A lone tryptophan sits next to a proline on a helical stretch of this site, with arginines, acidic residues and a loop spread across the surface nearby. The target is a DUF2087 domain-containing protein from Actinomycetes, and the binder is a 113-residue nanobody (VHH).

Target sequence: MTRQALAGALADEGRRRVFAAVVLGAADPAEVAERAGLPPREVVTALRRLTDVGLLTDADGAYAVDEPRLRDLARTPRPTRPAEAPAETVLRTFVRDGVLVGLPAQRGRRRIVLEHIARRSFAPDTAYPERAVNDALRPWCASGGSDHVTLRRYLVDELLLTRDRGVYRRP

Starting nanobody: QVQLQESGGGLVQPGGSLRLSCAASGTIESFLMIGWYRQAPGKERELVASIFRSGSTSYAESVEGRFTISRDNVKNTLYLQMNSLKPEDTAMYYCRDNYAESWGQGTQVTVSS

Structure prediction before any mutation:
């Protein structure tokens, strides 16, 4: 029984009602029809379908939830992503399509984002007038959540850019 | 990594024109930014012009109105059209993208009467 088959079996409201009736203790089709509030023919069809997918067991017309099978399915581990470095996690969270979603509030995480921006925006040992710095930072702020003047100030405060008489450099 | 190669420099008289080329070994349209830089003898390297992924451009004040940066995404080539050249434009010119770890060899532009 796959998770998609399980979801498909319970997508129908009538089948959900039938399954719920069995969960609550209705064992034979007459009890299920009464508890589910459905015509007997619809109940018989639903019980067969739920048994075929493995949600119920049928012991000579007595239906029950197949709890061992459900328990085993719930314990089947999903593939997990390989662990990634903390910096990659921060960048994935706050940088999308080469644009800031926002700046992290926590200084350590914010510095990771700022270092990424500095490395991608400015060549080392190269003079930039303030206008050029602003022009390089504006694309990062295209989402509207951050402002390039604030971003420039953070870069200077973190010593990722140095400023002397209106000229900026990436050390 | 994409490699960049500068060309098109030379000797030209004041008021003349040159077009620099920066050939990429791969796709350049994915760069957040790519630009031209220059370094005159005894001077610090400086930004000349940039083009961003969006197509927006930025220029140093000293070249604005005289120089034009452009890109050809089919040929994977960045250009710098340099008009009304002045002796102060004499420098080694480099192109660089936002992923570069080093500078290329550059192409020399000399403006002399």
């Amino acid at each position: 029984m796959t998770r998609q088959a399980l979801a498909g079996a319970l997508a129908d409201e009538g089948r959900r009602r039938v399954f719920a009736a069995v969960v609550l203790g209705a064992a034979d089709p007459a009890e299920v029809a009464e508890r589910a509030g459905l015509p007997p023919r619809e109940v018989v069809t639903a019980l067969r379908r739920l048994t075929d997918v493995g949600l119920l067991t049928d012991a000579d017309g007595a239906y029950a939830v197949d709890e061992p099978r459900l328990r085993d399915l719930a314990r089947t581990p999903r593939p997990t992503r390989p662990a990634e470095a903390p910096a990659e996690t921060v960048l994935r969270t706050f940088v999308r399509d080469g644009v800031l979603v926002g700046l992290p509030a926590q200084r350590g995480r914010r510095r990771i984002v700022l270092e990424h921006i500095a490395r991608r925006s400015f060549a080392p040992d190269t003079a930039y007038p303030e206008r050029a710095v602003n022009d390089a930072l504006r694309p990062w702020c295209a989402s509207g959540g951050s402002d390039h003047v604030t971003l420039r100030r953070y870069l200077v405060d973190e010593l990722l850019l140095t400023r002397d008489r209106g000229v900026y450099r990436r050390p | 990594q994409v490699q960049l190669q500068e060309s098109g420099g030379g000797l030209v008289q004041p008021g003349g024109s040159l077009r620099l080329s920066c050939a990429a070994s791969g796709t350049i349209e994915s760069f957040l930014m790519i630009g031209w830089y220059r370094q005159a003898p005894g001077k610090e390297r400086e930004l000349v012009a940039s083009i961003f992924r969006s197509g927006s451009t930025s220029y140093a004040e000293s070249v604005e109105g005289r120089f034009t940066i452009s890109r050809d995404n089919v040929k994977n080539t960045l250009y710098l059209q340099m008009n009304s050249l002045k002796p102060e434009d004499t420098a080694m010119y480099y192109c660089r993208d936002n992923y570069a770890e080093s500078w290329g060899q550059g192409t020399q532009v000399t403006v002399s009467s």

Nothing here is measured; every structure and every effect on binding is a prediction. Residues are numbered sequentially along each chain, not by an antibody scheme. Each mutant is made from, and compared with, the best design so far, called the parent.

At the start, the binder's framework residues Tyr37, Glu44, Arg45 and Leu47 lie along the target loop from Thr126 to Tyr128. CDR1 meets target Gly98 and Trp140, CDR2 covers target Asp135, Ala136 and Pro139, and CDR3 rests against target Arg120 and Ala123.

## Mutant 1: L32F

Binder Leu32, in CDR1, lies against target Gly98 and Trp140. For this binder, L32F is predicted to help binding.

Phe32 keeps only the contact with target Gly98, so its own packing does not explain the gain. The new interactions appear in CDR3: binder Asn98 hydrogen-bonds to the backbone of target Ser121, while target Arg120 gains a hydrogen bond with the backbone of binder Tyr99 and a salt bridge with binder Glu101. The larger ring may shift how the neighbouring loop settles. L32F is carried forward.

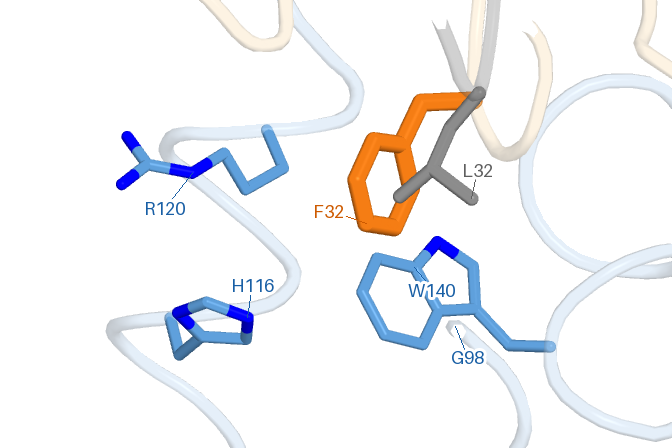
Close-up of L32F, with the old side chain in gray, the new one in orange, and target Gly98, His116, Arg120 and Trp140 in blue. The close-ups each come from a single predicted structure, whose polar contacts are dashed; the text goes by what most predictions agree on, which may be fewer bonds.

## Mutant 2: F32W, F52D, Y99F

Each CDR takes a substitution. Binder Phe32 touches target Gly98, Phe52 covers target Asp135, Ala136 and Pro139, and Tyr99 engages target Arg120. Together, the F32W, F52D and Y99F substitutions greatly reduce predicted affinity for the target.

Trp32 adds contact with target Trp140 and Phe99 stays against target Arg120, but Asp52 only grazes target Pro139. Binder Glu101 also loses its salt bridges to target Arg119 and Arg120. Trading an aromatic ring for a carboxylate near an acidic target residue is a plausible cost, though the substitutions are not tested separately. The parent stays.

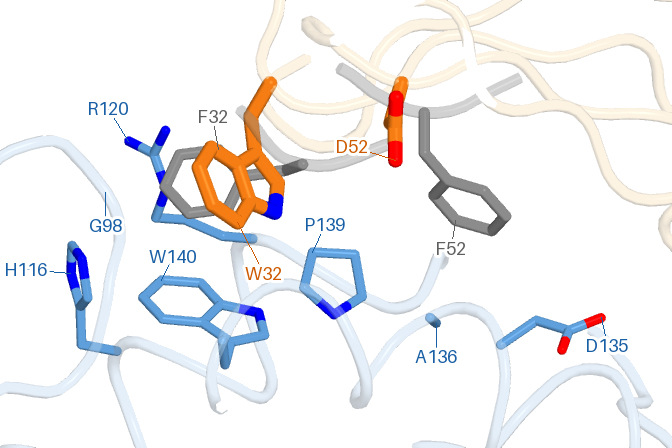
F32W and F52D, shown with target Gly98, Arg120, Asp135, Ala136, Pro139 and Trp140.

## Mutant 3: F31L, N98Q, Y99A

Binder Phe31, in CDR1, has no lasting contact with the target. In CDR3, Asn98 bonds to the backbone of target Ser121, and Tyr99 leans on target Arg120. As a variant of the parent, F31L/N98Q/Y99A is modelled as a much weaker binder of the target.

Gln98 touches target Arg120 without the old hydrogen bond, and neither Leu31 nor Ala99 makes steady contact. The salt bridges from binder Glu101 disappear again. CDR3 seems to loosen as a whole, and no single substitution can be blamed. None is kept.

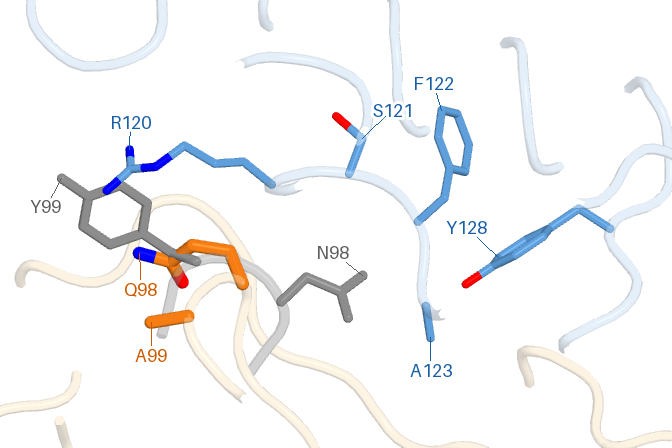
N98Q and Y99A beside target Arg120, Ser121, Phe122 and Ala123.

## Mutant 4: N98P

Binder Asn98 touches target Ser121 and hydrogen-bonds to its backbone. Here it is N98P whose consequences are computed: binding improves.

Pro98 lies along target Arg120, Ser121, Phe122 and Ala123, and its backbone hydrogen-bonds to target Arg170. Binder Tyr99 now pairs backbone to backbone with target Arg119, and binder Arg96 reaches target Pro124. Proline restricts the main chain and offers a compact nonpolar ring, which probably holds CDR3 in a shape that fits the end of this helix. The gain comes even though binder Tyr37 leaves target Tyr128 and binder Phe52 leaves target Asp135. The parent now carries L32F and N98P.

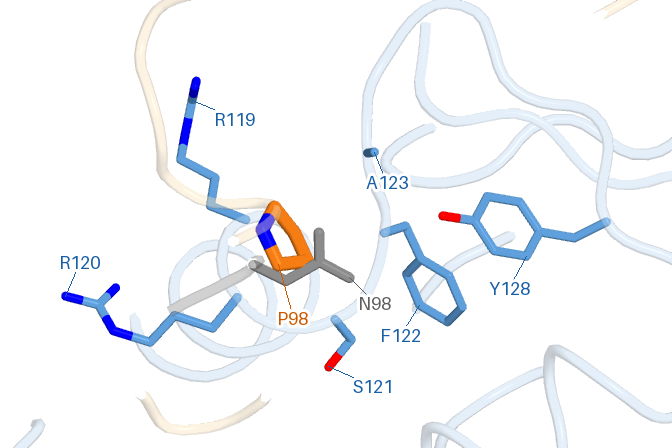
N98P with the target stretch from Arg119 to Ala123, and Tyr128.

## Mutant 5: F32L

In the current parent, binder Phe32 contacts target Gly98, Arg120 and Trp140. In our computational screen, the reversion F32L is predicted to weaken binding.

Leu32 keeps target Gly98 and Trp140 but falls short of Arg120. Binder Tyr37 and Phe52 recover their earlier contacts, while Pro98 loses target Ala123 and Tyr99 loses its backbone pairing with target Arg119. As in mutant 1, phenylalanine appears to support the seating of CDR3. Phe32 stays.

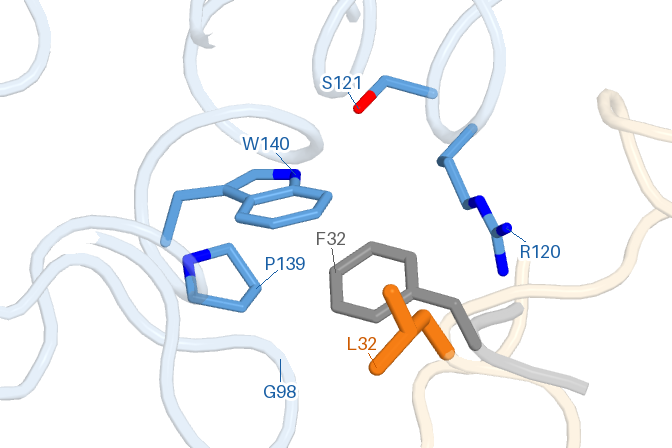
F32L among target Gly98, Arg120, Ser121, Pro139 and Trp140.

## Mutant 6: F52W, S56Y, Y99A

In the binder's CDR2, Phe52 rests on target Ala136 and Pro139, while Ser56 has no steady partner. In CDR3, Tyr99 touches target Arg119 and Arg120. For this binder, the combination of F52W, S56Y and Y99A is expected to help binding.

Trp52 extends the old contacts to target Trp140. Tyr56 lies against target Pro139 and hydrogen-bonds to the backbone of target Asp135. Ala99 retains the backbone pairing with target Arg119, which needs no aromatic ring, and binder Met33 gains contact with target Ser121. Fuller aromatic coverage around target Pro139 is a likely benefit, but the credit belongs to the set. All three substitutions join the parent.

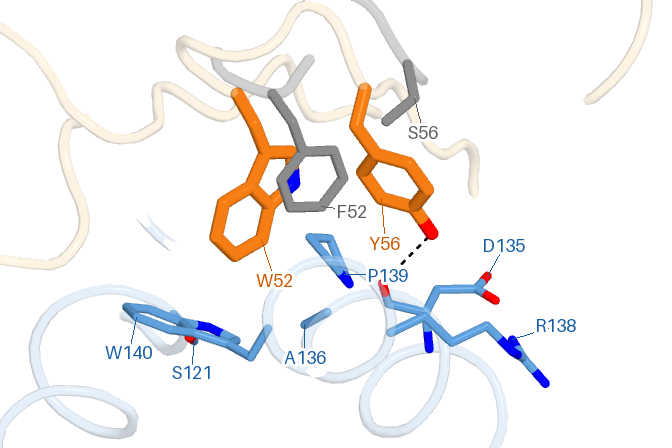
F52W and S56Y with target Asp135, Ala136, Arg138, Pro139 and Trp140.

## Mutant 7: P98N

Binder Pro98 spans target Arg120 to Ala123 and bonds through its backbone to target Arg170. The P98N substitution reduces computed affinity for the target.

Asn98 hydrogen-bonds to the backbones of target Arg120 and Ser121 and keeps much of the packing. However, the bond to target Arg170 goes, and binder Ala99 loses its backbone pairing and packing with target Arg119. The loop shape set by proline seems to be worth more than asparagine's polar contacts. Pro98 is retained.

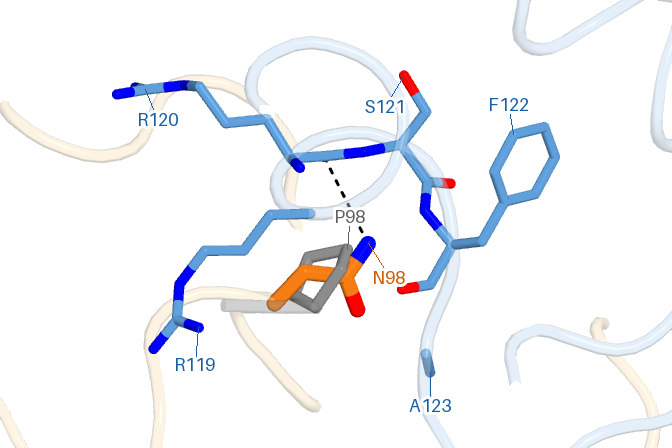
P98N alongside target Arg119, Arg120, Ser121, Phe122 and Ala123.

## Mutant 8: R53Y, Y56F, A99G

Binder Arg53, in CDR2, sits near the similarly charged target Arg120. Binder Tyr56 engages target Asp135 and Pro139, and Ala99 sits against target Arg119. Relative to the parent, R53Y/Y56F/A99G is predicted to be a weaker binder.

Tyr53 removes the close pairing of positive charges and bonds to the backbone of target Asp97. Phe56, lacking a hydroxyl, loses the bond to target Asp135. Gly99 keeps its backbone pairing with target Arg119 but not its packing, and binder Trp52 loses target Trp140. These losses may together outweigh any electrostatic relief. The parent is unchanged.

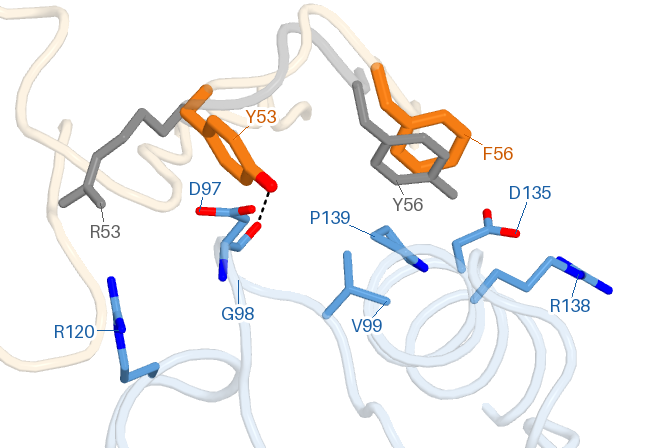
Y56F and R53Y with target Asp97, Arg120, Asp135 and Pro139.

## Mutant 9: P98H

The ring of binder Pro98 fits where the target helix runs into a loop, from Arg120 to Ala123. It is P98H whose predicted consequences are reported here: binding worsens sharply.

The mutant cannot be placed reliably on the target, so no new contacts can be read. Histidine is bulkier than proline and frees the backbone, and either change could disturb this close fit. The substitution is dropped.

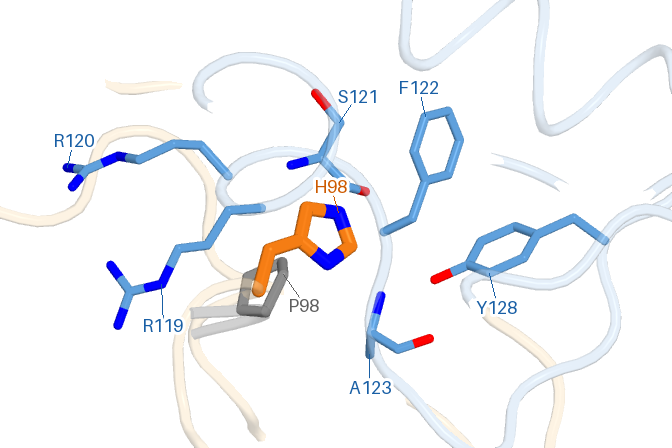
P98H laid onto the parent's pose, with target Arg119 to Ala123 and Tyr128.

## Mutant 10: Y59W

Binder Tyr59, in CDR2, only brushes target Arg131 and Asp135. In our computational screen, Y59W is predicted to leave binding about unchanged.

Trp59 makes the same glancing contacts. The position appears to lie at the rim of the interface, where a larger ring finds little more to cover. The parent keeps Tyr59.

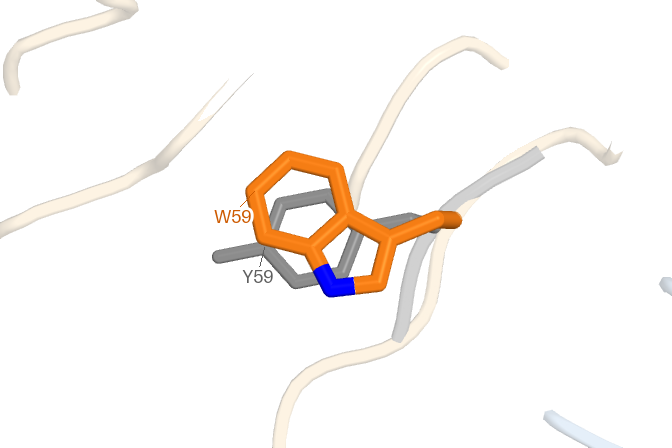
Close-up of Y59W, with no target residue near enough to be drawn.

## Mutant 11: R96H

Binder Arg96, at the base of CDR3, lies against target Pro124 and near the positive charge of target Arg170. For this binder, R96H is predicted to hinder binding.

His96 loses target Pro124 and only skims Ala123. Farther off, binder Glu61 loses its salt bridge with target Arg131. Arginine's long, flexible chain may provide a fit that outweighs the nearby like charge. Arg96 stays.

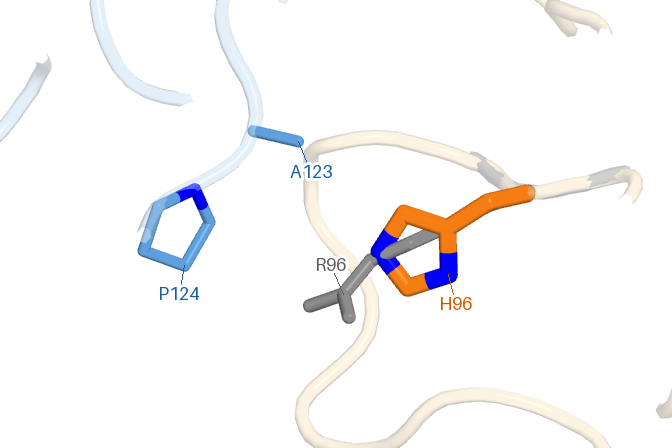
R96H next to target Ala123 and Pro124.

## Mutant 12: W52F, P98D, A99Y

Binder Trp52 covers target Ala136, Pro139 and Trp140, while binder Pro98 and Ala99 follow the target from Arg119 to Ala123. The W52F, P98D and A99Y substitutions strongly reduce modelled affinity for the target.

Asp98 forms a salt bridge with target Arg120, and Tyr99 hydrogen-bonds to the same residue. In exchange, these positions give up their packing along target Ser121 to Ala123 and the backbone pairing with target Arg119. Phe52 no longer reaches target Trp140, and binder Tyr56 loses its hydrogen bond. A new charge pair apparently cannot replace the broader fit, though each substitution's share is unknown. None is carried forward.

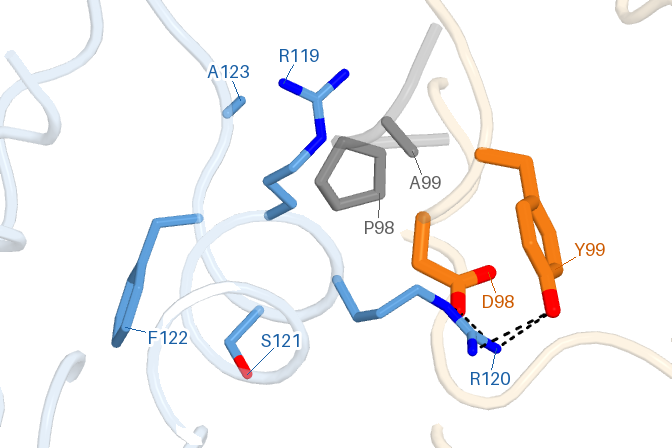
P98D and A99Y with target Arg119, Arg120, Ser121, Phe122 and Ala123.

## Mutant 13: R96W

The parent's Arg96 touches target Pro124, with target Arg170 close by. As a variant of the parent, R96W is expected to be a far weaker binder of the target.

Trp96 contacts both target Ala123 and Pro124, and binder Glu101 gains salt bridges to target Arg119 and Arg170. Yet binder Pro98 comes away from target Ser121, Phe122 and Ala123. The rigid indole probably makes room for itself at the expense of the more valuable proline contacts. The parent stands.

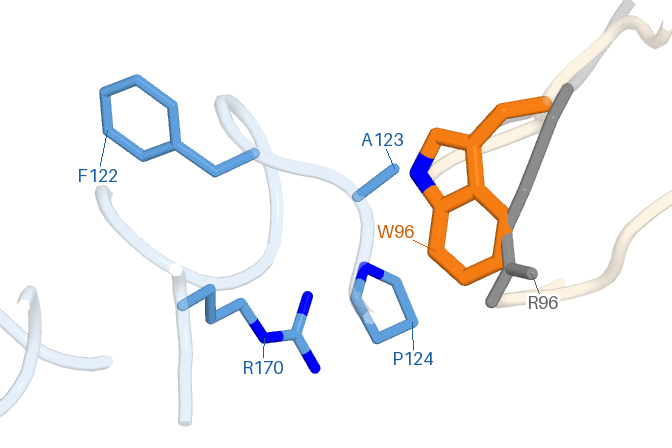
R96W with target Phe122, Ala123, Pro124 and Arg170.

## Mutant 14: F32W, Y59Q, R96N

Binder Phe32 meets target Gly98, Arg120 and Trp140, Tyr59 grazes target Arg131 and Asp135, and Arg96 rests on target Pro124. Here the consequences of F32W, Y59Q and R96N are computed together: binding worsens.

Trp32 loses target Trp140, and Gln59 remains peripheral. Asn96 leaves target Pro124 for a faint contact with Ala123. The resemblance to mutant 11 suggests that shortening binder position 96 contributes, but this mutant does not isolate it. The substitutions are set aside.

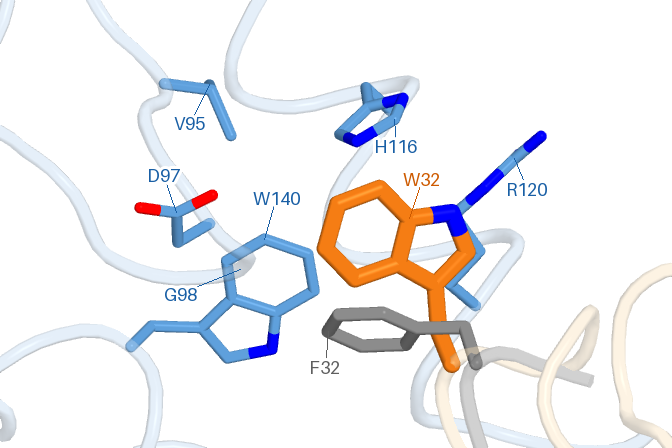
F32W with target Asp97, Gly98, His116, Arg120 and Trp140.

## Mutant 15: P98F

Binder Pro98 lies along target Arg120 to Ala123, with its backbone bonded to target Arg170. In our computational screen, P98F is predicted to weaken binding severely.

As with histidine, no dependable bound arrangement emerges, so contacts cannot explain the result. A nonpolar side chain alone seems insufficient, and proline's small size and constrained backbone are the likelier assets. P98F is not kept.

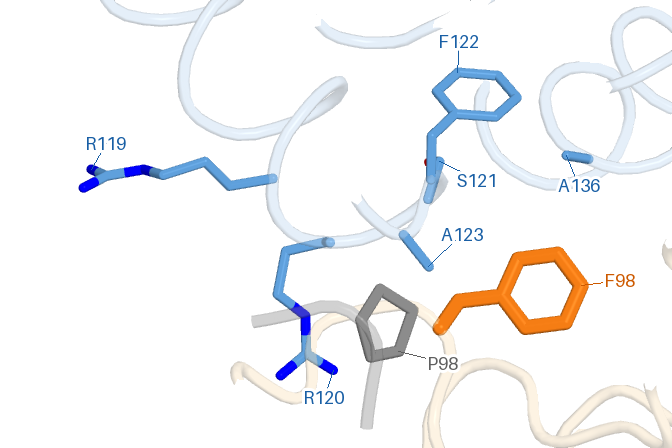
P98F laid onto the parent's pose, with target Arg119 to Ala123 and Ala136.

## The resulting design

The best design overall is mutant 6, which carries L32F, F52W, S56Y, N98P and Y99A. It is predicted to bind far better than the starting nanobody, and its interface is modelled with confidence.

Final nanobody: QVQLQESGGGLVQPGGSLRLSCAASGTIESFFMIGWYRQAPGKERELVASIWRSGYTSYAESVEGRFTISRDNVKNTLYLQMNSLKPEDTAMYYCRDPAAESWGQGTQVTVSS

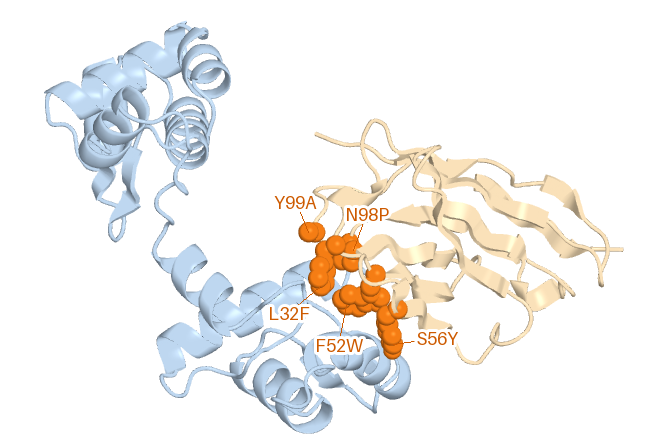
The whole final complex, with the target in pale blue, the binder in pale orange and the side chains that differ from the start as orange spheres.

## What this target wants

The predictions favor a compact CDR3 that follows the target from Arg119 to Pro124. Proline at binder position 98 has the strongest support. Beside it, alanine at 99 is enough to keep the backbone pairing with target Arg119, and long, flexible arginine is preferred at 96 despite the nearby positive charge. In CDR1, phenylalanine at 32 is favored over leucine and spans target Gly98, Arg120 and Trp140.

Around target Pro139, the predictions favor aromatic side chains: tryptophan at binder position 52 and a hydrogen-bonding tyrosine at 56, although the evidence comes only from combined substitutions. Binder position 59 tolerates a larger ring without benefit. The framework lies along the target loop and supplies salt bridges, from binder Glu44 to target Arg169 and from binder Glu61 and Glu64 to target Arg131, but no mutant tests these positions.

The predictions disfavor bulky rings at binder position 98, and both shorter and bulkier side chains at 96. Aspartate at binder position 52 or 98 appears only in combinations predicted to bind far more weakly. Above all, they argue against gaining a hydrogen bond or salt bridge at the cost of CDR3's close fit.